Substitutions in a nanobody modelled against a cyanobacterial aspartyl protease

The target is an aspartyl protease from Cyanobacteriota, possibly a single domain of it.

Target sequence: MIHGYFGDEGQLFFEVELISADGLNMPVDTLLDTGFTGFMAINKQDLDALNWEFISEQRMRTAQGIKIFDIYLGKVILDNQEYEIPVYAGDQLTEILLGSRWLEFLPLVVNFQAGILTLG

Starting nanobody, numbered sequentially along the chain: QVQLVESGGGSVQAGGSLRLSCAASGSISSIRYMGWFRQAPGKEREGVAALRVSSGKTYYANSVKGRFTVSLDNAKNTVYLQMNSLKPEDTALYYCAAQKRPRGLWKSASSVDYWGQGTQVTVSA

Modelled complex:
Amino acid sequence: MIHGYFGDEGQLFFEVELISADGLNMPVDTLLDTGFTGFMAINKQDLDALNWEFISEQRMRTAQGIKIFDIYLGKVILDNQEYEIPVYAGDQLTEILLGSRWLEFLPLVVNFQAGILTLG
Amino acid sequence: QVQLVESGGGSVQAGGSLRLSCAASGSISSIRYMGWFRQAPGKEREGVAALRVSSGKTYYANSVKGRFTVSLDNAKNTVYLQMNSLKPEDTALYYCAAQKRPRGLWKSASSVDYWGQGTQVTVSA
């Protein structure tokens, strides 16, 4: 179970660690976005530091229409467990997104009044 | 707004030590990461060390691991970089950096919300 925090505008943030291809752990904040149905999305600019393997391109429906994303094989530490996941890379992302795919096996608890935000 | 003021730069011979300081002021309660970047002539600014304010967990570039130590004095809102066993390749302009949230990787200059003005470190052979 990990504890998140609320952003000033009510965002749901969770800190995770990314592992680069050469084994360097890199902490990042992620924005939980239930409208993104994958595991993780990242800005292409961050890929140079990660050196993750390119897998493919994928078309994905967004609020702005269909967009093409590059998919990389990434490594993430969440709740002291390592996961190897497909990570979507795009040009216009200002946040690292944590998608709803995680919620298939990690319970999300959100209570603004109590100040509770947990995943897992 | 956050203001960052570095001090402690200078010249030393290889094998020597220096300690850099960065005093933070302003809206610092929003800062989650603090650390140090450096820029050698003709090279891009690169992340050297970072510290998570809430936990004190530290992160280092491979080139400095074991030689440099980043630390935080919460009472003074001051982050330090203790630099030991200095090498000529450590010669650079060193910048204090602060992040409200890591929007990218801690080593990436584009992830930094606030910069200091920089302090020069010169290591002679």

All structures and binding changes are computer predictions, not laboratory measurements.

The first mutant combines G104Y and K107L in CDR3. G104 grazes target V28 and D46, and K107 rests against target L24. Predicted binding is essentially unchanged, so the starting design remains the running best. Y104 brushes target V28, Q45 and D46, and L107 brushes L24 and M26, which suggests that both are accommodated without adding useful contact.

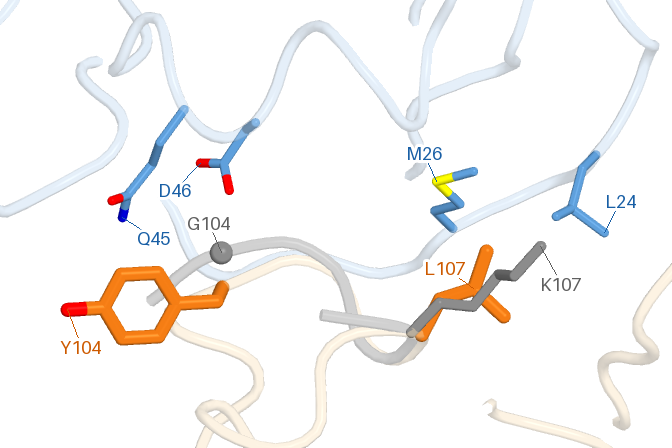
G104Y and K107L near target L24, M26, Q45 and D46, with old side chains gray, new ones orange and target residues blue. Throughout, dashed lines are the polar contacts of just the one model drawn; some don't hold up in repeat predictions, and the text doesn't count them.

G104S and K107F replace the same two residues, beside target V28, D46 and L24. This mutant is a much poorer predicted binder and has no reliable modelled placement. Because tyrosine is tolerated at 104, simple crowding by serine is an unlikely explanation, and the cause is unresolved.

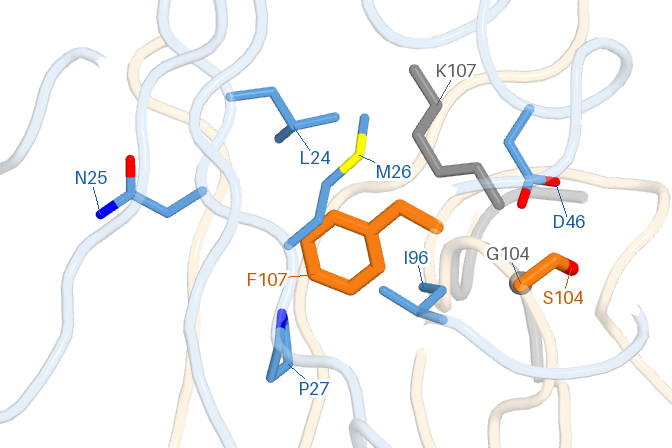
G104S and K107F near target L24, M26, P27 and D46.

G104A is paired with Y59Q in CDR2, where the tyrosine hydrogen-bonds to target E17 and lies against P27. The result is a large predicted loss, with no dependable docking geometry. Glutamine can donate a hydrogen bond but lacks a flat ring to cover the proline, which may contribute.

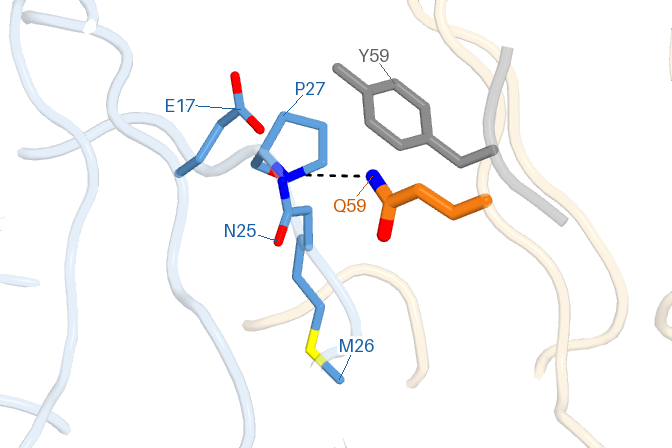
Y59Q near target E17, N25 and P27.

Y59N alters that tyrosine again, together with R101Y in CDR3. R101 contacts target Y5, F13 and D29 and forms a salt bridge with E95. The pair is expected to reduce affinity sharply, and the binder's position becomes uncertain. Asparagine may be too short to reach E17, while tyrosine cannot supply the charge that pairs with E95.

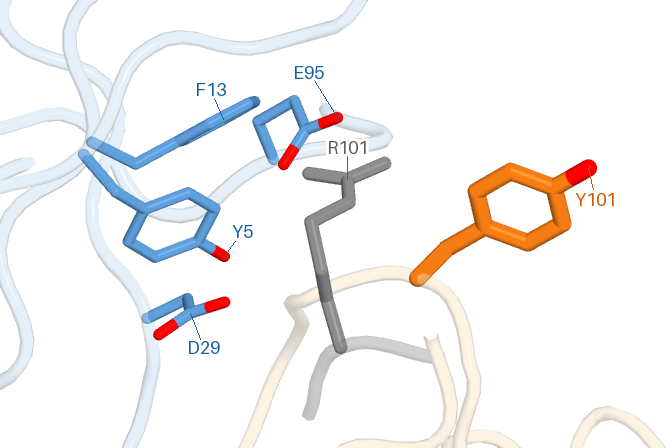
R101Y, overlaid on the earlier design's pose, near target Y5, F13, D29 and E95.

R101F replaces the same arginine, and L105V shortens a CDR3 leucine that sits against target M26, D46, A49 and L50. The mutant is a poorer predicted binder, again without a trustworthy pose. Loss of the salt bridge and reduced hydrophobic reach are both plausible causes.

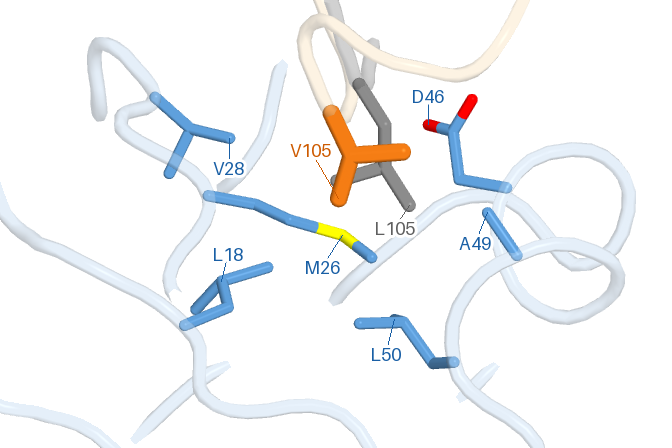
L105V near target M26, D46, A49 and L50.

P102L and S111N both fall in CDR3. P102 lies against target V28 and D29, whereas S111 has no persistent contact. The pair is expected to enhance affinity and becomes the running best. L102 contacts target P27 and V28 and makes a backbone-to-backbone hydrogen bond with D29, while N111 remains unengaged. Unlike proline, leucine has a backbone NH, which may allow pairing with this target strand, although the substitution is not tested alone. Binder Y33 moves its hydrogen bond from target E15 to D29, binder R52 gains one to the V16 backbone, and K107 leaves target L24.

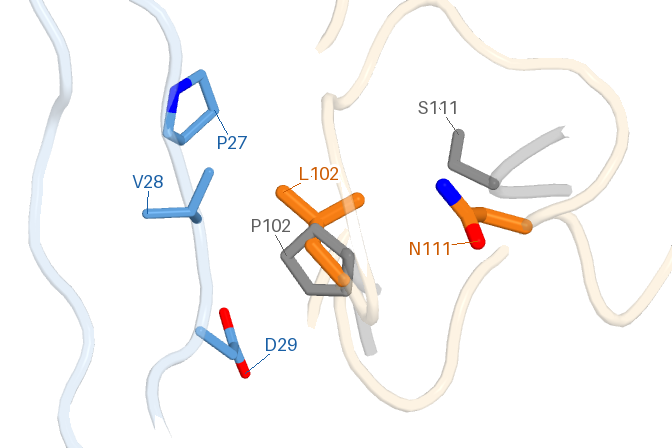
P102L and S111N, shown with target P27, V28 and D29.

On this background, Y33R in CDR1 and Y59R replace two tyrosines that touch target P27 and hydrogen-bond to D29 and E17, respectively. They are predicted to destabilize the complex severely, leaving no well-defined pose. Positive charge might seem to suit these acidic partners, but it apparently cannot make up for the two rings.

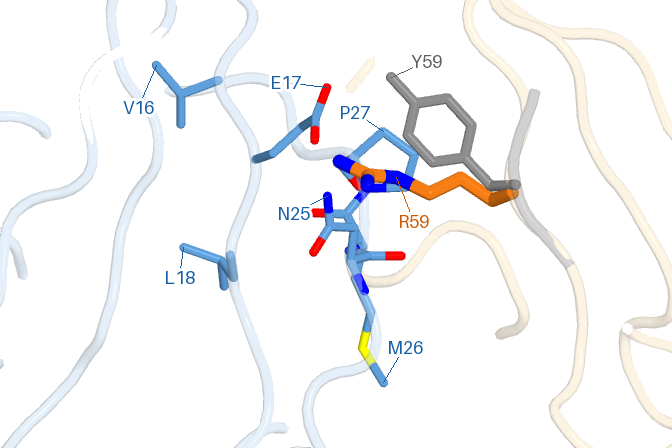
Y59R, overlaid on the earlier design's pose, near target E17, N25 and P27.

Y33R is next combined with R32W, which replaces the neighboring CDR1 arginine that rests on target Y5. A large predicted loss follows, and the model cannot place the binder with confidence. Removal of Y33 is shared with the preceding mutant and is a likely factor, though the tryptophan may also be responsible.

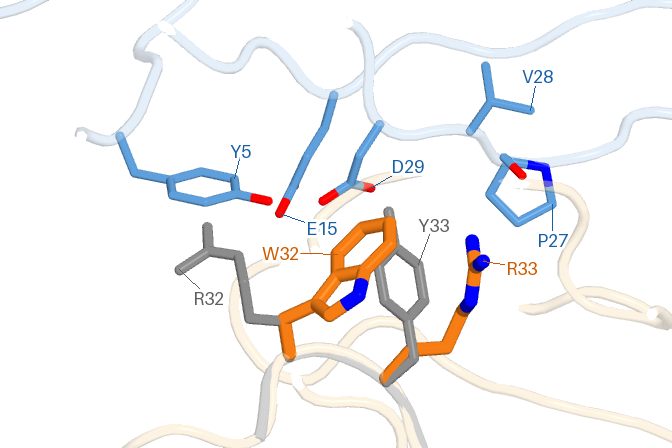
R32W and Y33R, overlaid on the earlier design's pose, near target Y5, E15, P27 and D29.

Q99Y and S108Q change two CDR3 residues that have no lasting contact with the target. This mutant is a better predicted binder and is carried forward. Q108 hydrogen-bonds to target D46 and the backbone of Q45, Y99 stays out of contact, and binder W106 loses its packing against target M26. The longer glutamine probably reaches a helix that serine cannot, but an indirect effect of Y99 is not excluded.

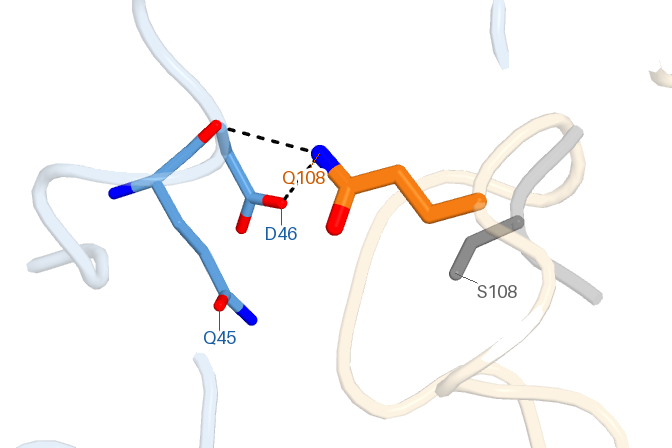
S108Q near target Q45 and D46.

R52I and Y59F both lie in CDR2, where R52 forms a salt bridge with target E15 and Y59 hydrogen-bonds to E17. Together they are expected to hurt binding substantially. I52 now touches target P27, and F59 lies against E17, N25 and P27, but neither can bond to a glutamate. Q108 also loses its bond to target D46. Nonpolar packing appears to be a poor exchange for polar contacts on this acidic strand.

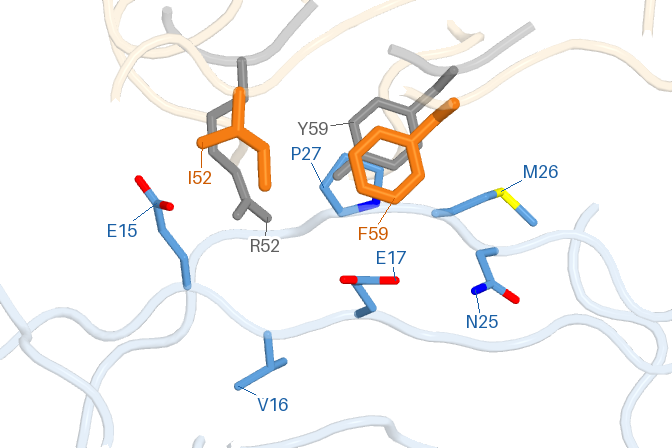
R52I and Y59F near target E15, E17, N25 and P27.

L102Y and G104P change the leucine bonded to the target D29 backbone and the glycine that skims P27, V28, D46 and I96. The predicted loss is large, and no credible pose emerges. Tyrosine may be too bulky at 102, or proline may restrict the loop's conformation.

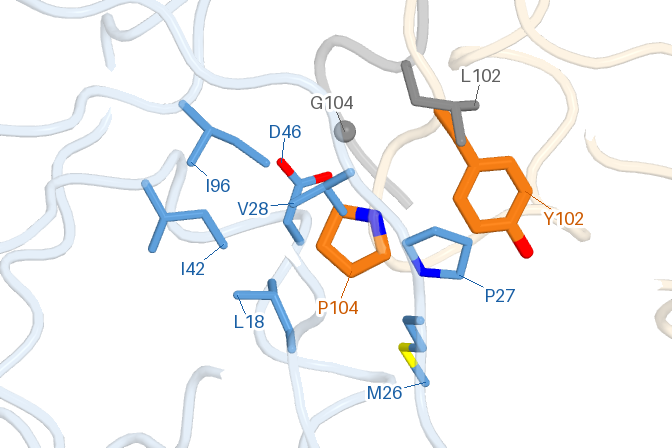
L102Y and G104P near target P27, V28, D46 and I96.

Y33E replaces the ring that contacts target P27 and D29, and L105I alters the leucine against M26 and D46. The mutant is a far poorer predicted binder. E33 makes no stable contact, I105 retains only target M26, and the pose shifts. Binder R32 gains a salt bridge with target E15, but K57 and Y59 lose their bonds to E17. Repulsion between the new glutamate and the acidic surface could explain the displacement.

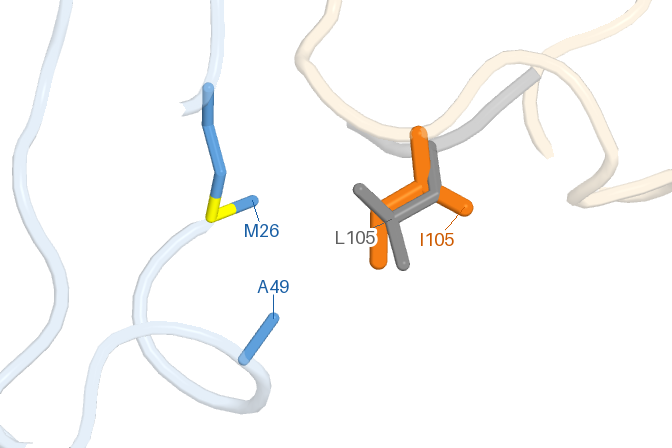
L105I near target M26 and A49, with the earlier binder overlaid on the new pose.

L102I changes the leucine against target P27 and V28, and R103Y replaces a CDR3 arginine loosely touching D29, T94, E95 and I96. Affinity is expected to fall steeply. I102 keeps the backbone bond and the V28 contact but loses P27, while Y103 packs against target E95. The backbone bond is thus not enough, and leucine's shape or arginine's charge may also matter.

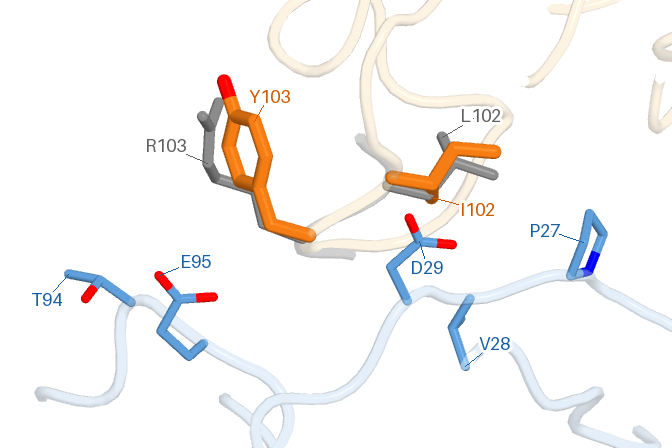
L102I and R103Y near target P27, V28, D29 and E95.

L102I recurs with Y59D, which replaces the tyrosine contacting target E17 and P27. This pair is predicted to destabilize the complex strongly, and its binding geometry is uncertain. Aspartate would bring a negative charge toward E17, probably adding to any cost of the isoleucine.

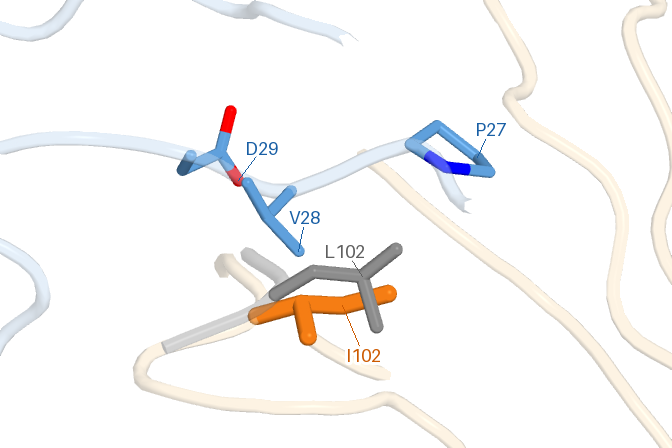
L102I near target P27, V28 and D29.

I28T changes a CDR1 residue with no regular target contact, and W106F shrinks a CDR3 ring that lies on target P27. The outcome is a predicted gain, making this the running best. F106 still covers target P27, T28 remains unengaged, and Q108 loses its bond to target D46. The smaller ring appears sufficient, but the contacts do not explain the improvement.

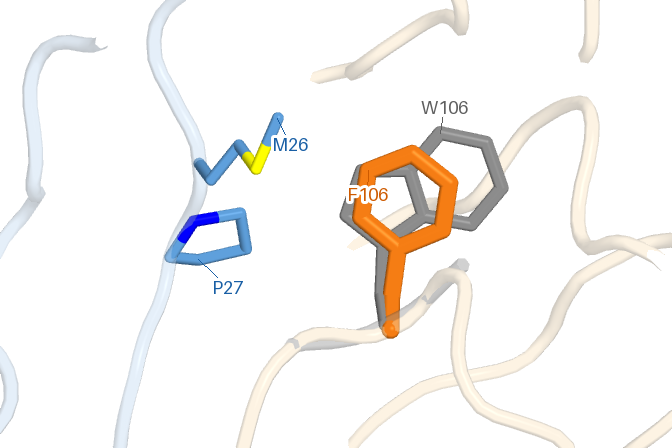
W106F near target M26 and P27.

T58A alters a CDR2 residue with no sustained contact, and K107T replaces the lysine that now rests on target M26. The pair is expected to help and is retained. T107 keeps the M26 contact, A58 makes none, and binder Y33 loses its hydrogen bond to target D29. No new interaction accounts for the gain.

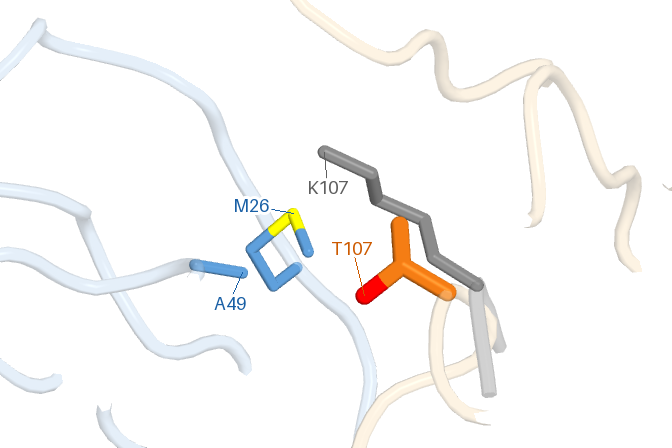
K107T near target M26 and A49.

This mutant is the best design overall and a much better predicted binder than the starting nanobody, with a confidently modelled interface. It carries I28T, T58A, Q99Y, P102L, W106F, K107T, S108Q and S111N.

Final sequence: QVQLVESGGGSVQAGGSLRLSCAASGSTSSIRYMGWFRQAPGKEREGVAALRVSSGKAYYANSVKGRFTVSLDNAKNTVYLQMNSLKPEDTALYYCAAYKRLRGLFTQASNVDYWGQGTQVTVSA

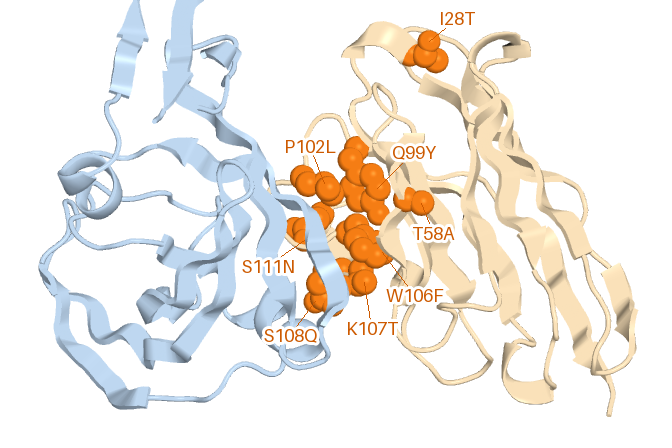
The final complex, with the target pale blue, the binder pale orange and substituted side chains as orange spheres.

The predictions favor a binder that meets the target's acidic residues with positive charges and hydrogen-bond donors. In the final model, binder R32 pairs with target E15 and D29, R52 with E15, K57 with E17, and R101 with E95. Binder Y33 and Y59 hydrogen-bond to target E15 and E17 while their rings contact P27.

The target stretch from M26 to D29 favors hydrophobic side chains from CDR3. Binder L102 covers P27 and V28 and bonds to the D29 backbone, L105 reaches M26 and L50, F106 lies on M26 and P27, and the small T107 touches M26. Polar binder residues suit the edges, where Q108, S110 and N111 bond to target Q45 or D46, and framework N62 bonds to target D22.

The predictions argue against replacing binder Y33 or Y59, especially with acidic residues, and against removing the charge at 52 or 101. They also disfavor isoleucine or tyrosine at 102 and β-branched residues at 105. Because every mutant carries two substitutions, these preferences for individual positions remain inferences.